# Reshaping a minibinder against a Pantoea phosphopantetheine-binding protein

The target is a phosphopantetheine-binding protein from Pantoea, or possibly one domain of it. The site combines a patch formed by its N-terminus and a nearby loop with a long helical surface, where hydrophobic side chains lie among acidic ones.

Target sequence: TALAAVWCELLGVTQVGRHDNFFELGGHSLMAVQLMNRIKASFLIDVPISTFFMSPTIFELSEAILSAQVKMAQDTEIEEIEKMIDLMSPEELELILKEGSDL

The binder has 87 residues, arranged as two helices joined by an acidic loop.

Starting binder sequence: SRRLRRLLKKLKVMKKRLKRKIYQLQPTIIAELEEIDDEEDDEASDEEDIESIDDIVDKGIDDLEERFDELEDRIQKFIAKAEAEDQ

All structures and binding outcomes here are computational predictions, and none comes from an assay. Each trial alters the running best, initially the starting design, and is compared with it.

## The two helices along the target

Trial 1 combines R6->A and L25->M in helix 1 with R67->Q in helix 2. Binder R6 has no steady partner, L25 rests on target L66, Q69 and V70, and binder R67 lies against target I78 while forming salt bridges to D75 and E82. Predicted affinity is far lower, and the changes are dropped. The binder can no longer be placed reliably, so there are no contacts to show which change is responsible.

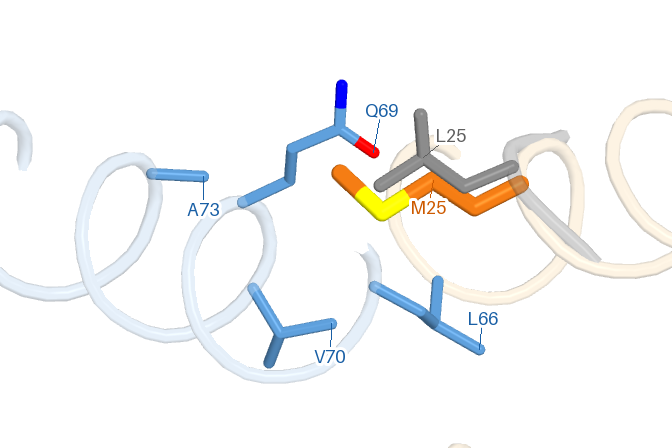
Binder L25->M beside target L66, Q69, V70 and A73, with the old side chain gray, the new one orange and target residues blue. Dashes in these pictures mark polar contacts in a single prediction; the discussion ignores those that don't recur across predictions.

Trial 2 makes L7->V in helix 1, where the leucine only grazes target M84. The design ranks about the same, and leucine stays. Valine finds no lasting contact, but there was probably little to lose.

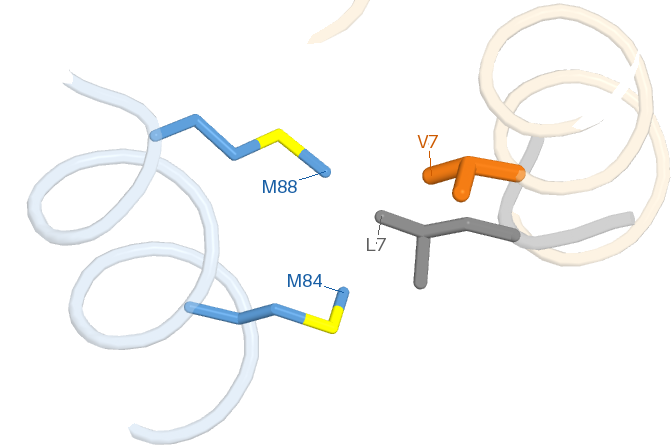
Binder L7->V near target M84 and M88.

In trial 3, F78->Y adds a hydroxyl to a helix 2 ring that leans on target M88. Predicted affinity is essentially unchanged, so the change is not kept. Tyrosine meets target L93 instead, apparently trading one hydrophobic contact for a comparable one.

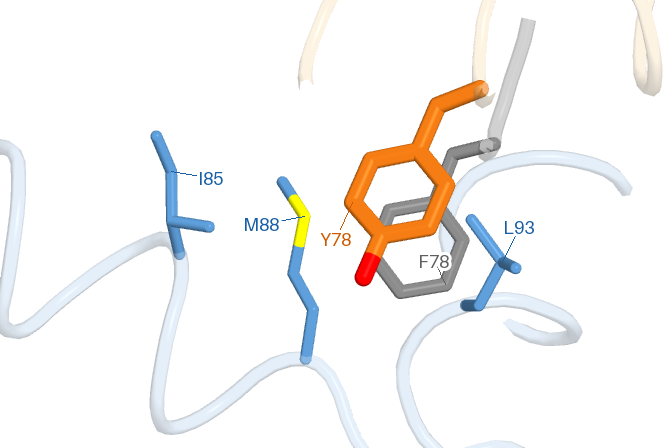
Binder F78->Y with target I85, M88 and L93.

Trial 4 tries R67->S alone, replacing the arginine that reaches target D75, I78 and E82. It ranks lower and is discarded. No dependable binding arrangement emerges. Serine may be too short to cover target I78, although the lost charge could also matter in this design.

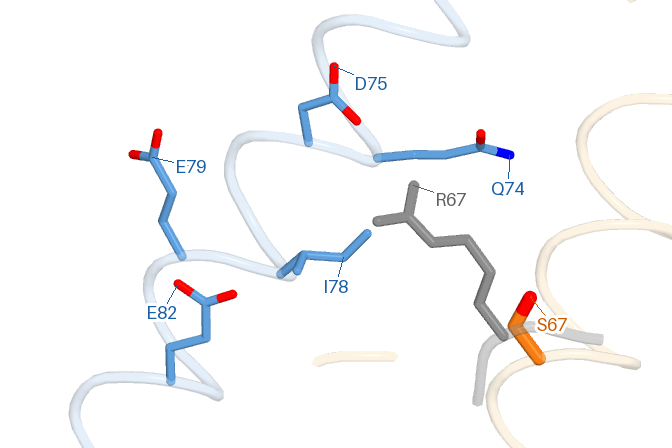
Binder R67->S among target Q74, D75, I78 and E82.

## The connecting loop and its flanks

Trial 5 makes I36->V in the binder's loop, where isoleucine touches target A4 and R18. Predicted affinity is higher, and this becomes the running best. Valine keeps those partners and adds target V16, G17 and I58. Farther away, binder K21 meets target A73, and binder F78 meets target L93. The smaller branched side chain probably lets the loop settle closer.

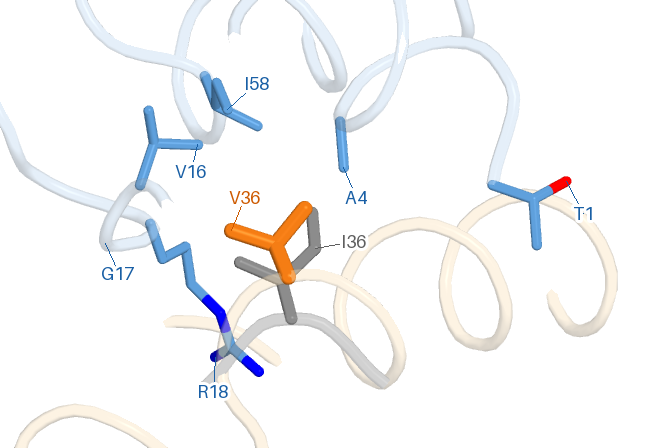
Binder I36->V with target A4, V16, G17, R18 and I58.

Trial 6 brings together E35->A, D46->L and E85->L. At the end of helix 1, binder E35 touches target T1. In helix 2, D46 forms a salt bridge with target R18, while binder E85 has no regular partner. The design ranks higher, and all three changes are carried forward.

Alanine still touches target T1, and L46 lies along target R18, which gains a salt bridge from binder D41. Binder D38 reaches target G17, though binder V36 and I53 give up some packing. Removing acids may ease repulsion from an acidic target, and leucine suits the aliphatic stem of an arginine, but no single change can be credited.

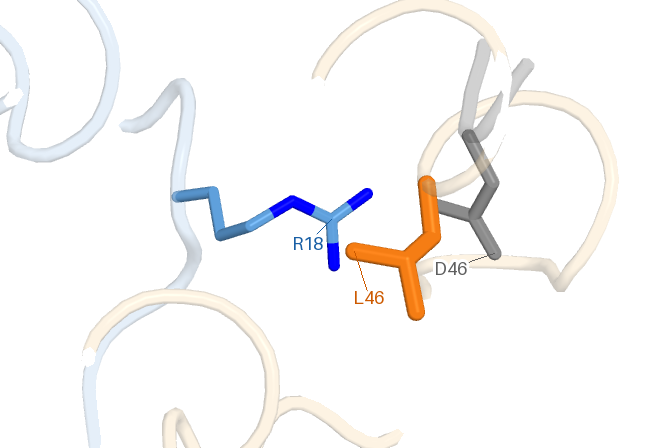
Binder D46->L beside target R18.

## The helical face and the binder's C-terminal end

Trial 7 introduces F78->E, where the phenylalanine now contacts target I85, S89, P90 and L93. The ranking barely moves, and phenylalanine is retained. Glutamate touches target M88, and nearby contacts rearrange, including a new salt bridge from binder R6 to target E94. With both tyrosine and glutamate tolerated, this position seems to contribute little.

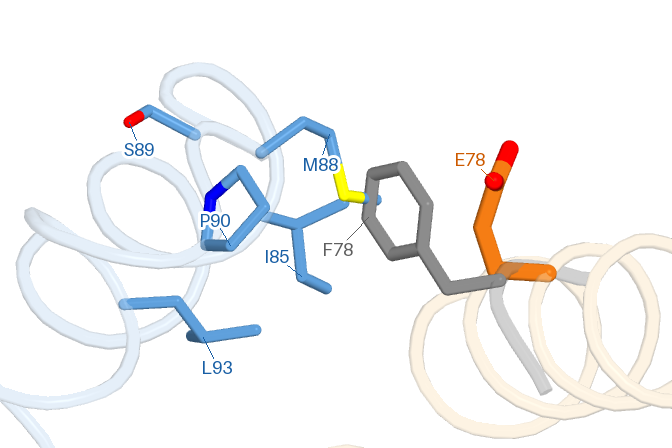
Binder F78->E with target I85, M88, S89, P90 and L93.

Trial 8 combines R17->Y in helix 1, D37->L in the loop and S52->N in helix 2. Binder R17 pairs with target E77, D37 brushes target Q15 and V16, and S52 sits against target F59. Predicted affinity is lower, and the set is dropped. Tyrosine has no steady contact, while L37 and N52 keep much the same neighbours as before. The lost salt bridge is a plausible cause, as is extra bulk at binder position 52, but the trial cannot separate them.

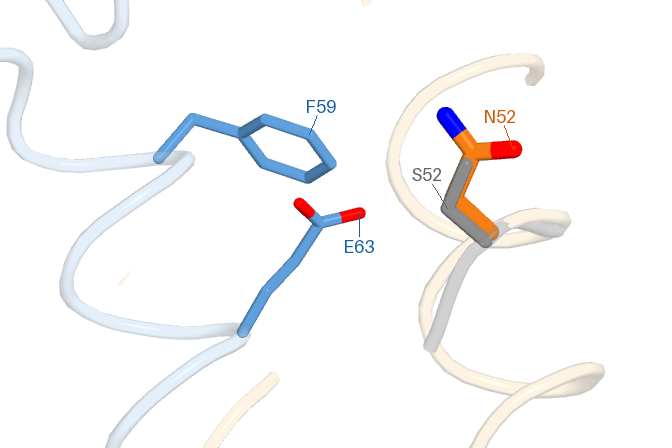
Binder S52->N beside target F59 and E63.

Trial 9 replaces three leucines through L18->I, L64->F and L71->P. In helix 1, L18 contacts target E77 and I78. In helix 2, L64 meets target Q74, and L71 meets target I81 and E82. This design ranks lower, so the leucines remain.

The new isoleucine touches target Q74 and E77, phenylalanine adds target I78, and proline keeps only target I81. Binder E70 also comes close to the like-charged target E82. Proline is the natural suspect because it interrupts a helix's backbone hydrogen bonds, though it is not tested alone.

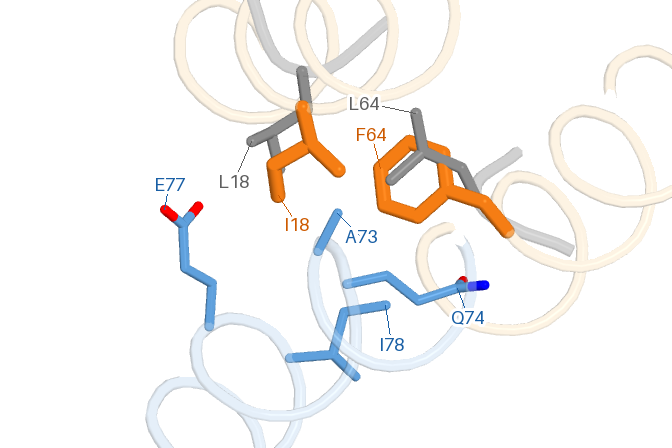
Binder L18->I and L64->F with target A73, Q74, E77 and I78.

## Around the target's N-terminus, R18 and F59

Trial 10 makes E32->K, D38->L and I56->L. Binder E32, in helix 1, hydrogen-bonds to the backbone of target T1, A2 and L3. Loop residue D38 touches target G17, and I56 in helix 2 rests on target E63 and L66. The design ranks far lower and is set aside.

The model yields no trustworthy placement. Glutamate suits the exposed backbone NH groups at the start of a helix, and lysine cannot accept their hydrogen bonds. That could explain the loss, but either leucine may contribute too.

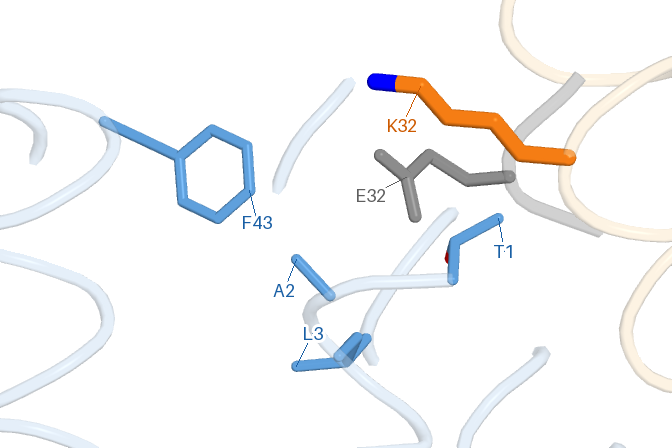
Binder E32->K near target T1, A2, L3 and F43.

In trial 11, S52->Y puts a ring in place of the serine that lies against target F59. Predicted affinity is lower, and serine stays. Tyrosine contacts target F59 and E63, while binder D38 loses target G17 and other nearby contacts are gained. The contacts offer no clear explanation, but a preference for a small residue would fit both this result and the trial containing asparagine.

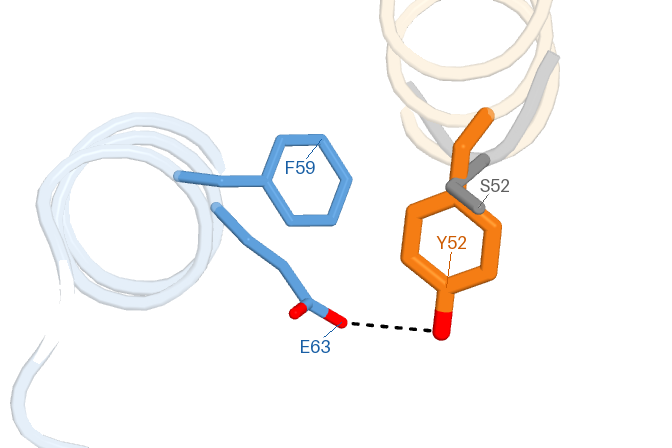
Binder S52->Y beside target F59 and E63.

Trial 12 tests D41->A, removing a loop aspartate that forms a salt bridge with target R18 and hydrogen-bonds to its backbone. The result is level with the running best, which stands. Alanine makes no steady contact, so those polar interactions appear dispensable, perhaps because they gain little over contact with water.

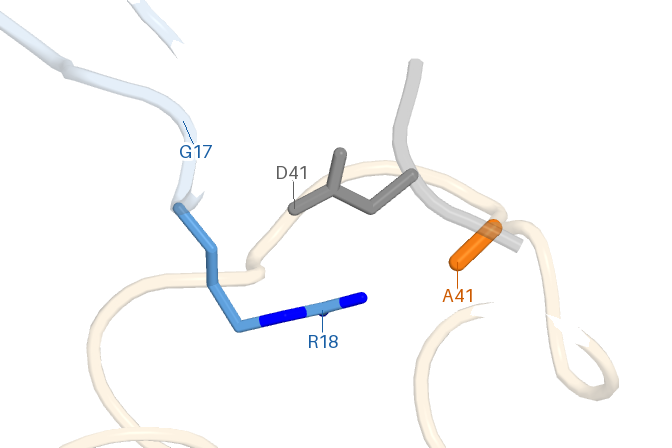
Binder D41->A near target G17 and R18.

## The binder's two ends

Trial 13 makes K81->R near the end of helix 2, where lysine touches target P90. Predicted affinity is about the same, and the change is not adopted. Arginine has no consistent partner, suggesting that the lysine contact matters little.

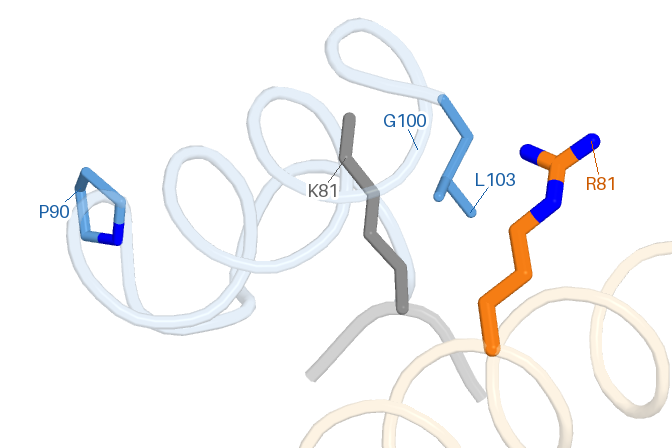
Binder K81->R with target P90, G100 and L103.

Trial 14 places R3->F at the start of helix 1. The arginine lies against target L97 and K98 and hydrogen-bonds to their backbone. The design ranks similarly, and arginine remains. Phenylalanine does not hold a contact, and several others shift, including a new one between binder L7 and target M84. This end of the interface seems loosely defined.

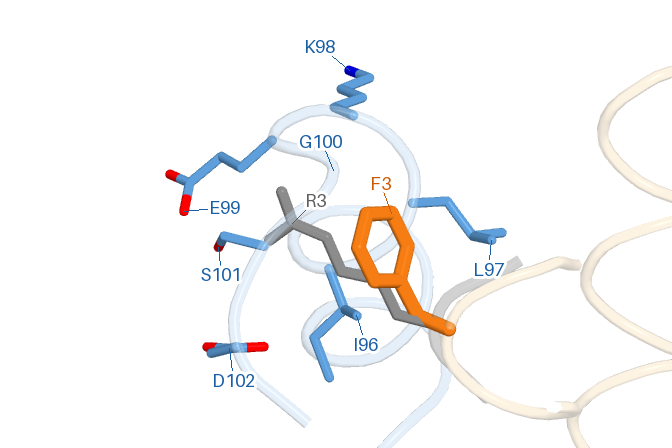
Binder R3->F alongside target residues I96 through D102.

Trial 15 repeats L7->V, now with the leucine skimming target L97 and L103. Predicted affinity holds steady, leaving the running best as it is. Valine settles against target L97, while binder L4 loses target E94. Either aliphatic side chain appears adequate here.

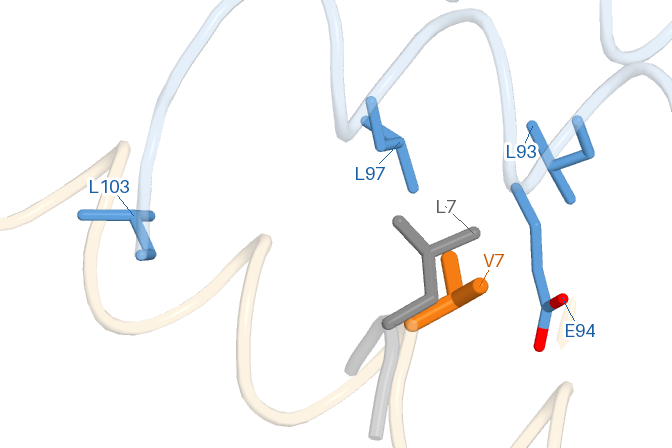
Binder L7->V with target L93, E94, L97 and L103.

## The acidic middle of the target helix

Trial 16 makes M14->R in helix 1, where methionine rests on target I81. Predicted affinity is higher, and the change joins the running best. Arginine preserves that contact, lies along target E77 and forms salt bridges with E77 and E80. Binder L7 also gains target M84 and I85, while some contacts at the binder's tip are lost. Arginine probably suits this boundary because its stem covers hydrophobic surface while its charged end reaches the adjacent acids.

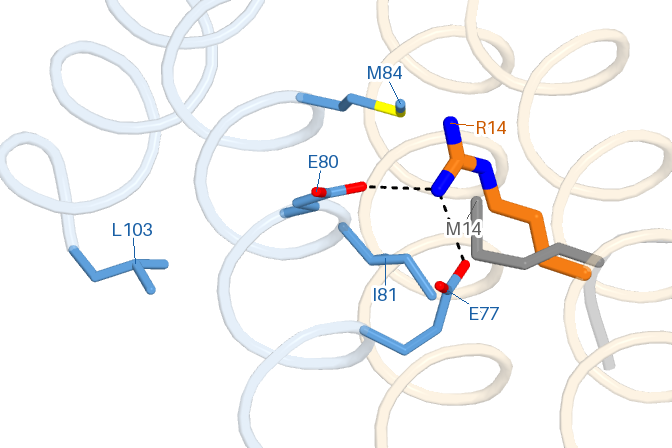
Binder M14->R with target E77, E80, I81 and M84.

Trial 17 tests R67->Q by itself. Here the arginine hydrogen-bonds to target Q74, pairs with D75 and covers I78. The ranking is effectively unchanged, and arginine is kept. Glutamine retains only the contact with target I78, hinting that reach matters more than charge. That would fit the serine result and cast suspicion on the other changes in trial 1, but both of those trials used the starting design, which may have depended more on this arginine.

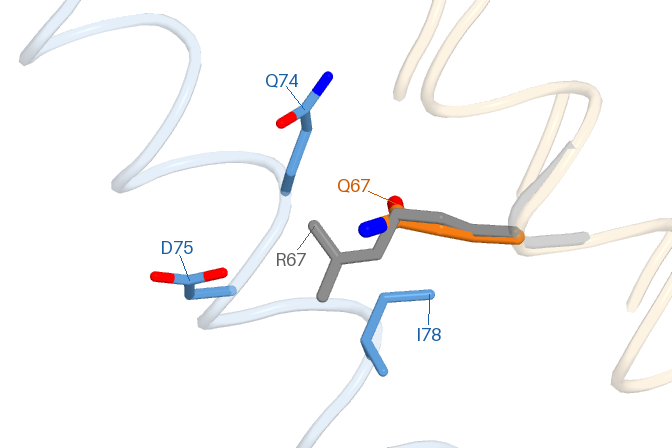
Binder R67->Q beside target Q74, D75 and I78.

Trial 18 makes L64->M in helix 2, where leucine now has only glancing contact with target Q74. Predicted affinity is much the same, so leucine stays. Methionine lies more fully against that glutamine, but covering a polar side chain presumably adds little.

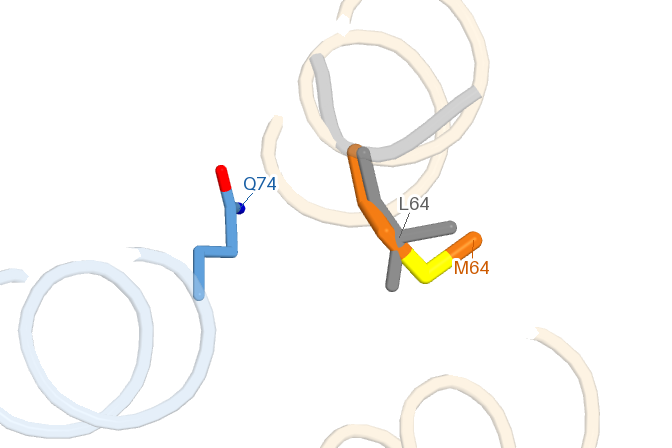
Binder L64->M beside target Q74.

## The interface as a whole

The best design is the one from trial 16, carrying M14->R, E35->A, I36->V, D46->L and E85->L. It ranks far higher than the start, and its interface is predicted with confidence.

Final binder sequence: SRRLRRLLKKLKVRKKRLKRKIYQLQPTIIAELEAVDDEEDDEASLEEDIESIDDIVDKGIDDLEERFDELEDRIQKFIAKAEALDQ

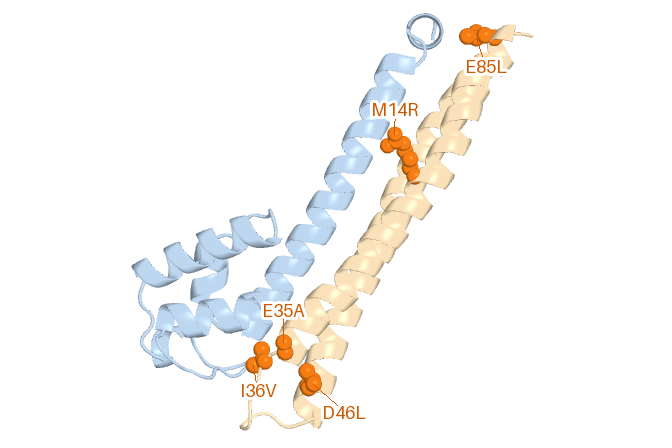
The whole final complex, with the target pale blue, the binder pale orange and side chains that differ from the start as orange spheres.

The predictions favor a hydrophobic strip running along the target helix. Binder I22, L25, I29, I53 and I56 cover the region around target L66 and V70, while binder L11, F68, L71 and I75 cover target I78, I81 and I85. Most of these positions are supported by modelled contacts rather than individual trials. At the strip's edge, arginine is favored at binder position 14, facing target E77 and E80, and binder position 67 seems to need enough length to reach target I78.

Around target R18 and F59, the predictions favor a compact valine at binder position 36 and a small residue such as serine at 52, with binder D49 supplying a salt bridge to target R18. Alanine at binder position 35 and leucines at 46 and 85 are favored as a group. Binder E32 provides a hydrogen-bond acceptor for the target's N-terminal backbone.

Single changes argue against tyrosine at binder position 52 and serine at 67. Combined changes suggest, less firmly, avoiding lysine at 32, proline at 71 and the loss of arginine at 17. The substitutions tried at binder positions 3, 7, 41, 78 and 81 leave predicted affinity about where it was, so those positions appear to allow more freedom.